# Edits to a minibinder against a PD(D/E)XK endonuclease domain-containing protein

Target, a metagenomic PD(D/E)XK endonuclease domain-containing protein (possibly a single domain of it): MGTQLNNAIGVAGELRVMSELLLRGHKPAKSYLEDGVDILLPNGLGIEVKSAHRCHLIVAEGRKPRSTYLFTLKGGGRKMPQNLQECDFLVLWCIDEDYFLIIPKADIKTTVVAVDKLTPLSKYAKYKNRWDLLQGEIK

Starting minibinder, 88 residues: SRREEYRRFLKNAKRALKKQRPPFAFNSSKYSPSERRSVEQFIVAFERTIEQFESFLEDDEEDGDDEFDEDLFALLQLLPDFLRRRRR

Predicted structure:
């Protein structure tokens, strides 16, 4: 159940990002190679897509449960996963609130990305729905 | 030292999580399938974060731009509450 559901969520995320890019006038190409990036743009940008529902941390009785989006990047240990080494952007779909984080690879320093609440002060707020970054400009 | 405190904390956290890998260590009958998936995802995230911080603490390079991700370390500090809930 978990493995089959996770695969479907991943495919749905890739399709959803393709749809978003098309609606914004991009001409994305979907890659089906397992060890390549997920999506290629004509300007040469490679995109890796990760998708997650919120995970809920069950805590001691009388305290609020903590919930977060957890994105575990491929691979383990000290080195960046191979897929991220080949991409230019990581696109994270936070399914339950239906927003995207568009993150340049150069800004990714960890193998886990955890997003609790995306307030204006969150370190990830500057990436929210920044589809404009995929045109080769950084604003 | 502070690095030594982190190493000790991470070593203890890793040992505690290792005891939780079998499903029955979760007292899984208390949780819905969705809740069990969340627990498993947190365990994986905790393990990955511990591994990365152990690697960070072992690296003596003077790079200076190493990332000690305070948000992820703060997530690890929820581990005692996570383990307490699962035991009773």
């Amino acid at each position: 159940m978990g493995t089959q559901l996770n695969n479907a969520i991943g495919v749905a995320g890739e399709l959803r990002v393709m749809s978003e890019l098309l609606l914004r006038g991009h001409k994305p190409a979907k890659s089906y190679l397992e060890d390549g990036v997920d999506i290629l743009l004509p300007n040469g940008l490679g995109i890796e897509v990760k998708s997650a529902h919120r995970c809920h941390l069950i805590v001691a009785e009388g305290r609020k449960p903590r919930s977060t989006y957890l994105f575990t990047l491929k691979g383990g240990g000290r080195k960046m996963p191979q897929n991220l080494q080949e991409c230019d952007f990581l696109v994270l779909w936070c399914i339950d609130e239906d927003y995207f984080l568009i993150i340049p690879k150069a800004d990714i320093k960890t193998t886990v990305v955890a997003v609790d609440k995306l307030t204006p002060l969150s370190k990830y707020a500057k990436y929210k729905n920044r589809w404009d970054l995929l045109q080769g400009e950084i604003k | 030292s502070r690095r030594e405190e982190y190493r000790r904390f991470l070593k203890n956290a890793k040992r505690a999580l290792k005891k939780q890998r079998p499903p029955f260590a979760f007292n899984s009958s208390k949780y819905s399938p969705s809740e069990r998936r969340s627990v498993e995802q947190f365990i994986v995230a905790f393990e990955r974060t511990i591994e990365q911080f152990e690697s960070f603490l072992e690296d003596d390079e003077e790079d200076g731009d190493d990332e000690f991700d305070e948000d992820l370390f703060a997530l690890l500090q929820l581990l005692p509450d996570f383990l307490r809930r699962r035991r009773r």

The target site combines strand residues, including Leu70, Thr72 and Val112, with surrounding loops. These offer nonpolar side chains (Cys55, Leu57, Ile58), hydroxyl groups (Thr110, Thr111) and positive charges (Arg63, Lys74, Lys123).

All structures and binding effects described here are computed, and none is measured. The starting design, which serves as the first lead, cannot be placed reliably on the target.

## F82M

The edit replaces an aromatic binder loop residue, which has no assignable contacts, with flexible methionine. Carrying F82M, the modelled complex appears less stable than the current lead. Its placement remains uncertain, so contacts offer no explanation.

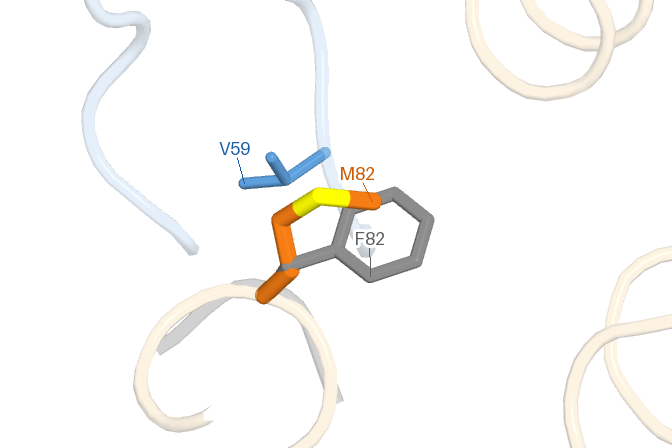
F82M and target Val59, with the old side chain gray, the new one orange and the target blue. The close-ups each come from a single predicted structure, whose polar contacts are dashed; a bond that most other predictions lack is treated as absent in the text.

## F42V, V44S, D81F and R85Y

Two helix 2 side chains shrink, while aromatics replace charged residues in helix 3 and the following loop. None of the originals has a defined partner. The prediction for this mutant is impaired binding, again without a dependable structure to interpret.

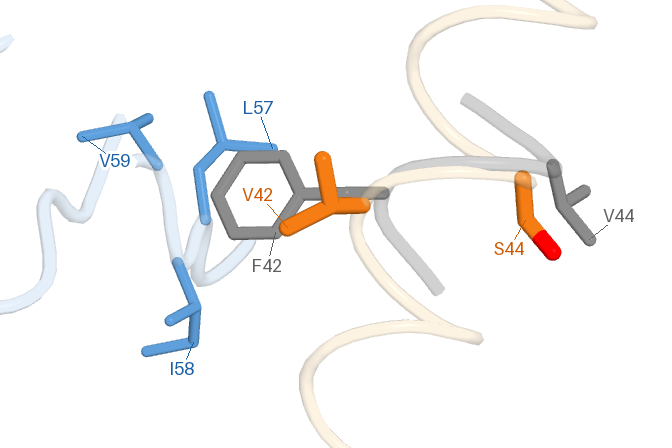
F42V and V44S with target Leu57, Ile58 and Val59.

## Q52K, D71M and D81L

Helix 2 gains a positive charge and helix 3 loses two negative ones, all at positions without established contacts. The computed call is worse. No clear binding mode emerges, leaving the cause open.

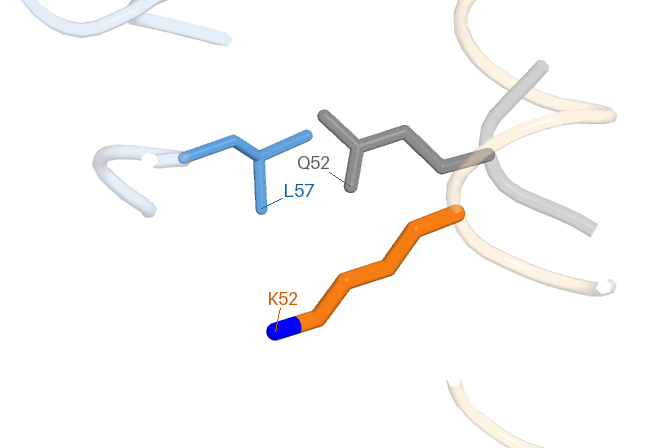
Q52K with target Leu57.

## A45S, L72F and R85F

These edits add a hydroxyl to helix 2 and aromatic rings to helix 3 and the terminal loop, where the binder's partners are undefined. With them, the predicted complex appears less stable than the current lead. The interface stays unresolved, and the starting design is retained.

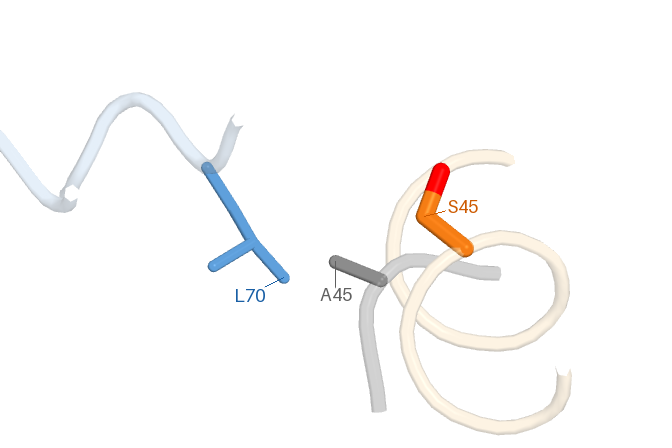
A45S with target Leu70.

## S38D, Q41T, L78H and R86G

The edits affect binder Ser38 and Gln41 in helix 2, Leu78 in helix 3 and Arg86 in the terminal loop, none with assignable contacts. Modelling indicates improved binding, and this mutant becomes the current lead.

The binder now takes a defined position. Its Asp38 rests against target Cys55 and hydrogen-bonds to the His56 backbone, while its Thr41 meets target Cys55 and Leu70. Binder His78 lies against target Arg66 and hydrogen-bonds to target Asp116, whereas binder Gly86 makes no lasting contact. Directional hydrogen bonds and compact packing may fix both helices in place, although no single edit can be credited.

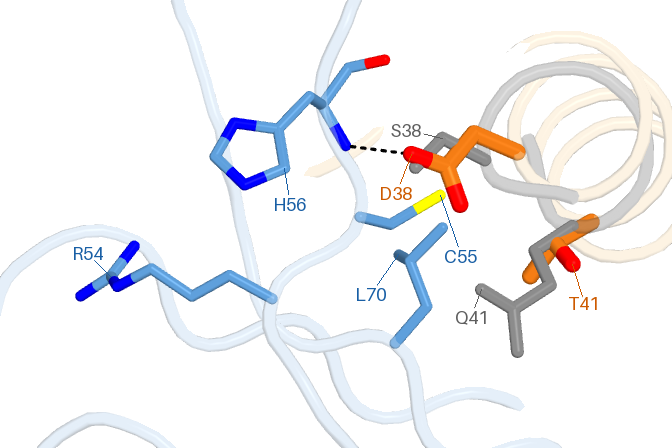
S38D and Q41T with target Arg54, Cys55, His56 and Leu70.

## V39K, D71L, L75K and R84Q

In helix 3, binder Asp71 touches target Thr110, forms a salt bridge with Lys123 and hydrogen-bonds to Tyr124, while binder Leu75 grazes target Leu70, Val112 and Ala114. Binder Val39 in helix 2 lacks a consistent partner, and loop residue Arg84 lies near target Arg63. The predicted call is far worse.

The mutant has no dependable placement. Removing a charge pair and introducing lysine beside a nonpolar patch are both plausible causes.

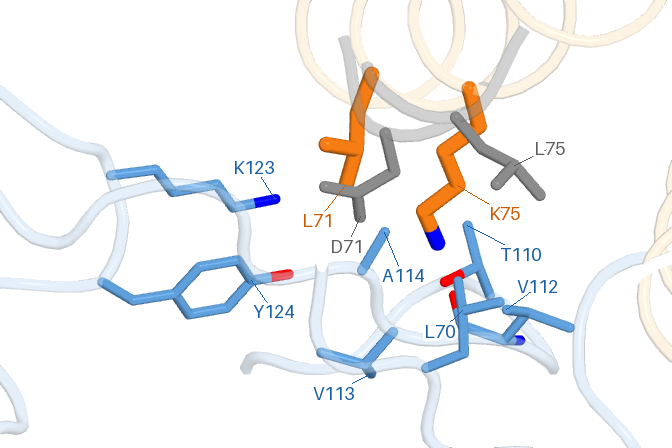
D71L and L75K with target Leu70, Thr110, Val112, Lys123 and Tyr124.

## Y31L, E35L, S55N and F56L

Binder Tyr31, in a loop, and Glu35, in helix 2, both contact target Ile58. Further along that helix, Ser55 meets target Arg78, and Phe56 has no persistent target contact. Carrying these edits, the modelled complex appears much less stable than the current lead.

The binding mode is no longer defined. Altered packing around target Ile58 or within the binder could be responsible.

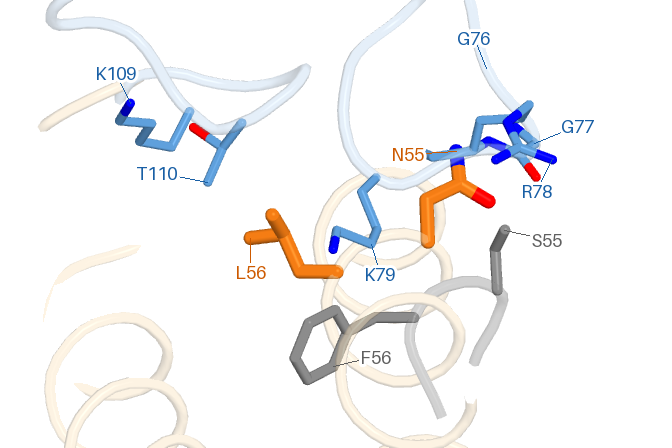
S55N and F56L with target Arg78, Lys79, Lys109 and Thr110.

## R84F

This edit removes a positive charge from the binder's terminal loop, close to the similarly charged target Arg63. The prediction for R84F is severely impaired binding.

The binder loses its reliable position, which the contacts do not explain. A bulky ring may suit this loop poorly enough to outweigh any relief of repulsion.

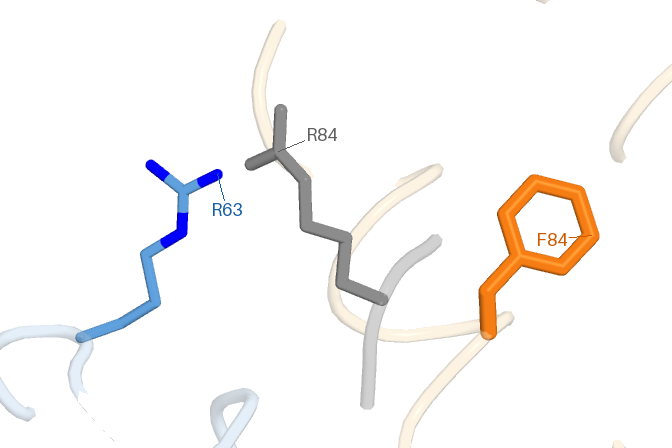
R84F with target Arg63.

## P23F

Binder Pro23 sits in helix 1 and makes no sustained target contact. The computed call for P23F is better, and the edit is carried forward.

Phe23 also stays off the target, but other contacts change. Binder Phe42 gains target His56, and binder Asp69 gains target Thr110 and a salt bridge to Lys123. Binder Asp71 releases target Thr110 and Tyr124, and binder His78 loses its bond to target Asp116. Since proline disrupts helical hydrogen bonding, its replacement may act indirectly through the fold.

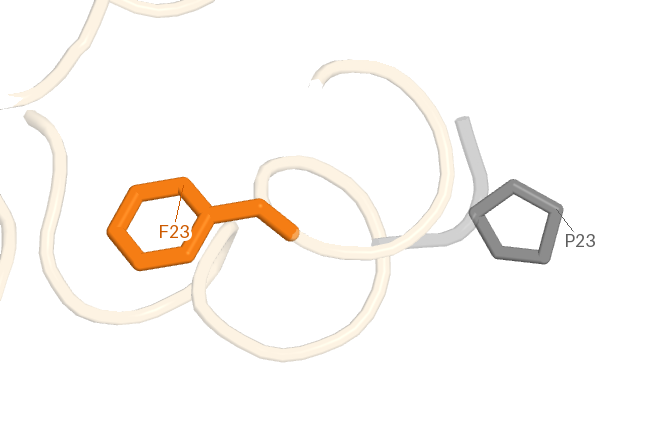
P23F, with no target residue near enough to be drawn.

## L83G

The edit removes the side chain of binder Leu83, a loop residue that only brushes target Ile58. Carrying L83G, the predicted complex appears far less stable than the current lead.

Its arrangement becomes uncertain. So light a contact hardly explains the loss, and glycine may additionally make the loop too mobile.

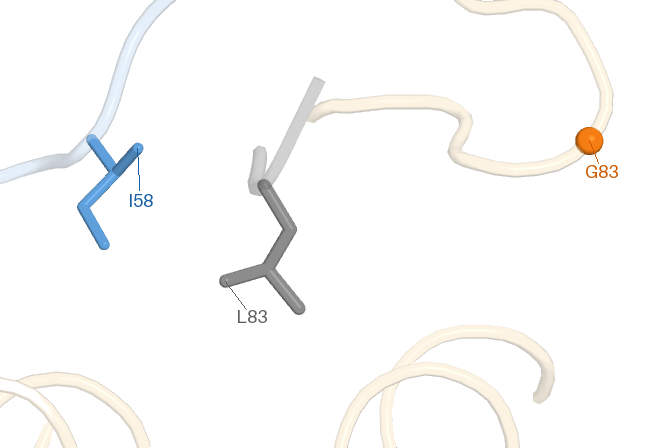
L83G with target Ile58.

## R85F

Binder Arg85, in the same loop, has no regular target partner. Modelling of R85F indicates impaired binding.

Phe85 reaches target Ile58, and binder Arg48 gains contacts with target Gly75 and Thr111. However, salt bridges from binder Glu58 to target Arg78 and from binder Asp71 to target Lys123 disappear, which may cost more than the new contacts return.

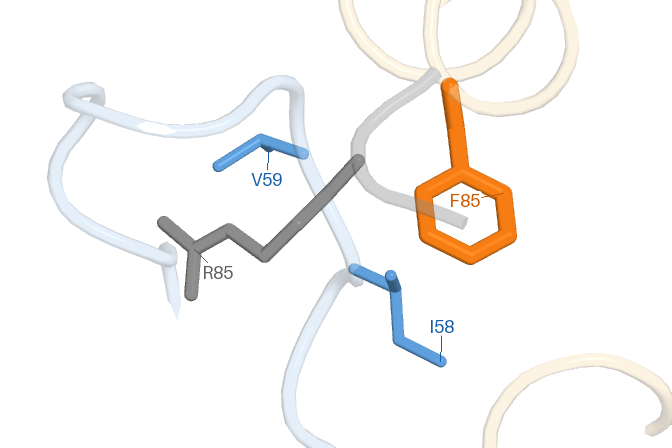
R85F with target Ile58 and Val59.

## T41Y, A45F and T49V

Along binder helix 2, Thr41 contacts target Cys55 and Leu70, Ala45 contacts target Leu70, and Thr49 skims target Val112. The predicted call is far worse.

Tyr41 keeps target Cys55 and hydrogen-bonds to the Leu70 backbone. Phe45 spreads over target Leu70, Phe71, Thr72 and Val112, while Val49 lightly touches the last two. The binder shifts, and its Phe42 loses target Cys55, His56 and Thr68. The added rings probably displace a helix that fits closely with small residues.

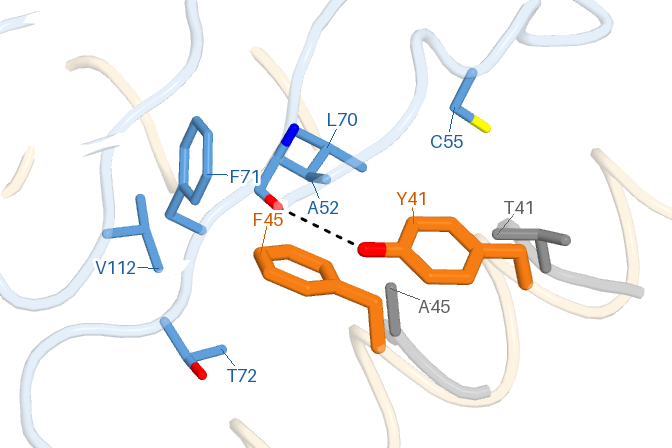
T41Y and A45F with target Cys55, Leu70, Phe71, Thr72 and Val112.

## T41L, R48Y and Q52S

In the same helix, Thr41 meets target Cys55 and Leu70, and Arg48 lies across target Thr72 and Val112. Binder Gln52 touches target Thr110 and hydrogen-bonds to the Thr111 backbone. With these edits, the modelled complex appears much less stable than the current lead.

Leu41 retains only target Cys55, Tyr48 adds target Lys74, and Ser52 loses the hydrogen bond. Some packing appears elsewhere, but binder Glu58 and Asp71 lose their salt bridges. Serine is probably too short to replace glutamine, and leucine may fit less well than threonine.

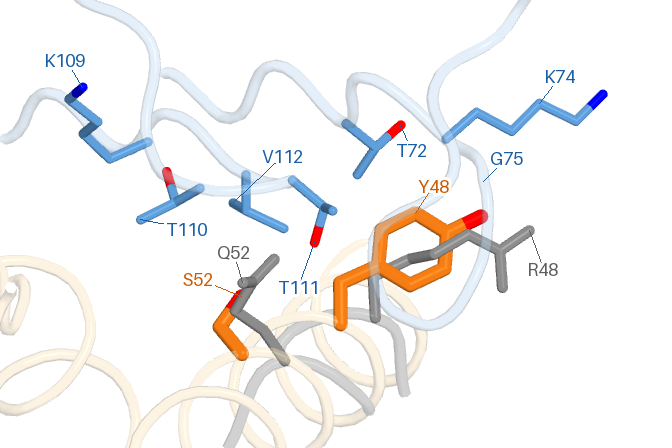
R48Y and Q52S with target Thr72, Lys74, Thr110, Thr111 and Val112.

## T49R, E54M, D71E and R85E

On the binder helices, Thr49 grazes target Val112, while Glu54 and Asp71 form salt bridges with target Arg78 and Lys123, respectively. Binder loop residue Arg85 has no steady partner. The prediction is severely impaired binding.

No reliable interface remains. A lost charge pair or a bulky arginine beside target Val112 could contribute, but the effects cannot be separated.

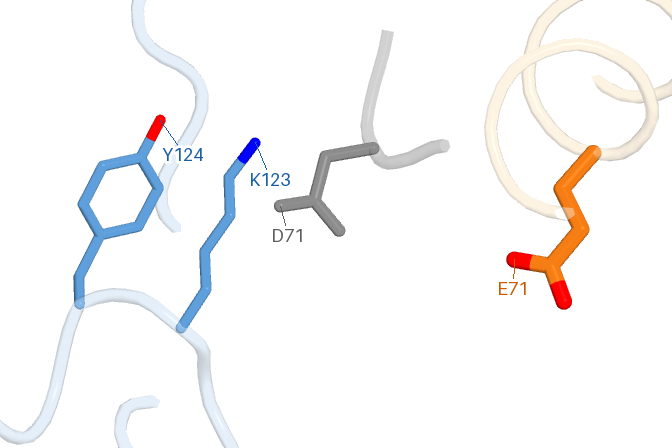
D71E with target Lys123 and Tyr124.

## D38V, Q52E, D71Y and L83F

Binder Asp38 and Gln52 hydrogen-bond to the target backbone at His56 and Thr111. Binder Asp71 pairs with target Lys123, and binder Leu83 brushes target Ile58. The computed call is far worse.

The mutant cannot be positioned with confidence. Several polar anchors may fail together, since valine has no hydrogen-bonding side chain, glutamate lacks glutamine's donor group and tyrosine lacks aspartate's charge.

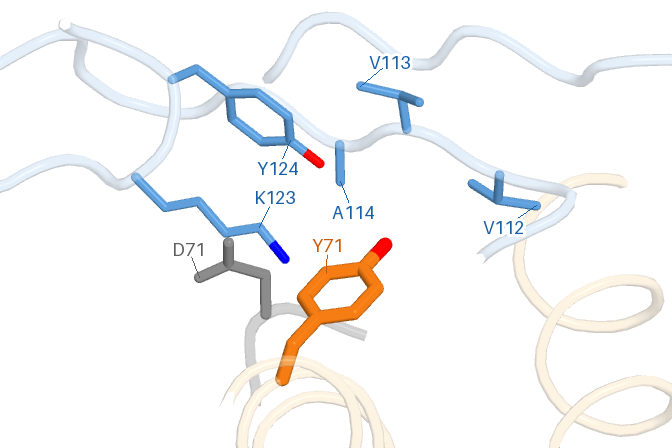
D71Y with target Val112, Ala114, Lys123 and Tyr124.

## R48L, D65S and R84P

Binder Arg48 in helix 2 contacts target Thr72 and Val112. In the binder loops, Asp65 has no lasting partner and Arg84 now rests on target Ala60. Carrying these edits, the predicted complex appears more stable than the current lead, and all three are kept.

Leu48 preserves both contacts and adds target Lys74, Pro84 keeps target Ala60, and Ser65 remains uninvolved. Removing positive charges near a basic surface may help, as may stiffening the loop, although neither effect is isolated.

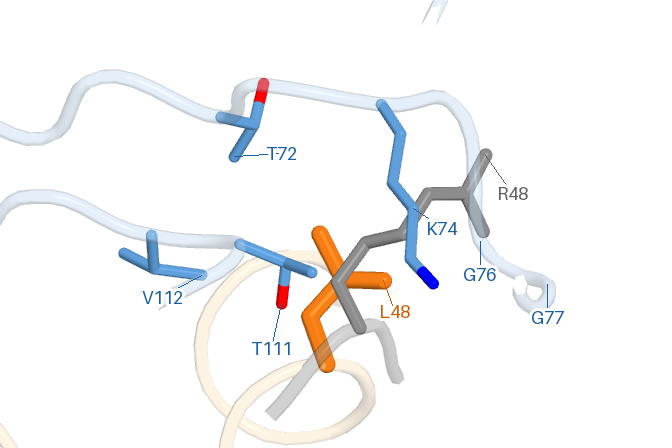
R48L with target Thr72, Lys74, Thr111 and Val112.

## The design with P23F, S38D, Q41T, R48L, D65S, L78H, R84P and R86G

Best design overall: SRREEYRRFLKNAKRALKKQRPFFAFNSSKYSPSERRDVETFIVAFELTIEQFESFLEDDEEDGSDEFDEDLFALLQHLPDFLPRGRR

Its predicted binding is far better than that of the starting design, and its interface is modelled with moderate confidence.

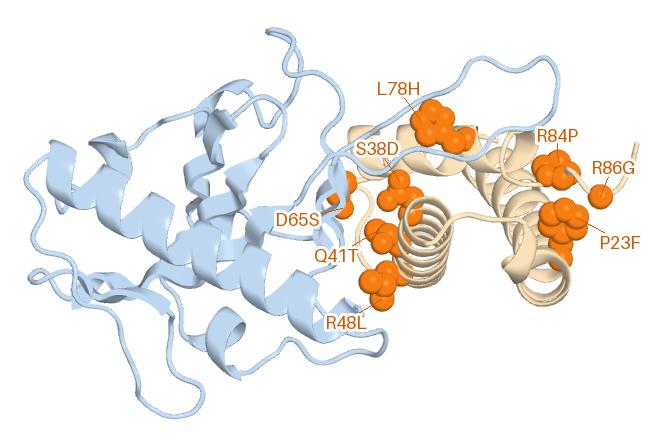
The whole final complex, with the target pale blue, the binder pale orange and side chains that differ from the start as orange spheres.

The predictions favor a binder whose helix 2 lies closely against target Cys55, Leu70, Thr72 and Val112. That binder face uses small residues at 41 and 45, aromatic Phe42, and aliphatic Val44 and Leu48. On either side, binder Asp38 and Gln52 supply hydrogen bonds to the target backbone.

Around this core, binder Leu72, Leu75, His78 and Phe82 extend the packing, and acidic Asp69 and Asp81 pair with target Lys123 and Arg63. Binder Tyr31, Glu35, Val39 and Leu83 surround target Ile58, while the backbones of binder Asp81 and Leu83 bond to those of target Ala60 and Ile58. Away from the interface, phenylalanine is preferred to proline at binder position 23.

Single edits are predicted to weaken binding when they put glycine at 83 or phenylalanine at 84 or 85. Combined edits argue, less directly, against bulky residues at 41 and 45, positive charges facing target Leu70 or Val112, and removal of the polar anchors. Overall, the predictions favor a close fit that preserves these anchors over larger side chains that add local contacts.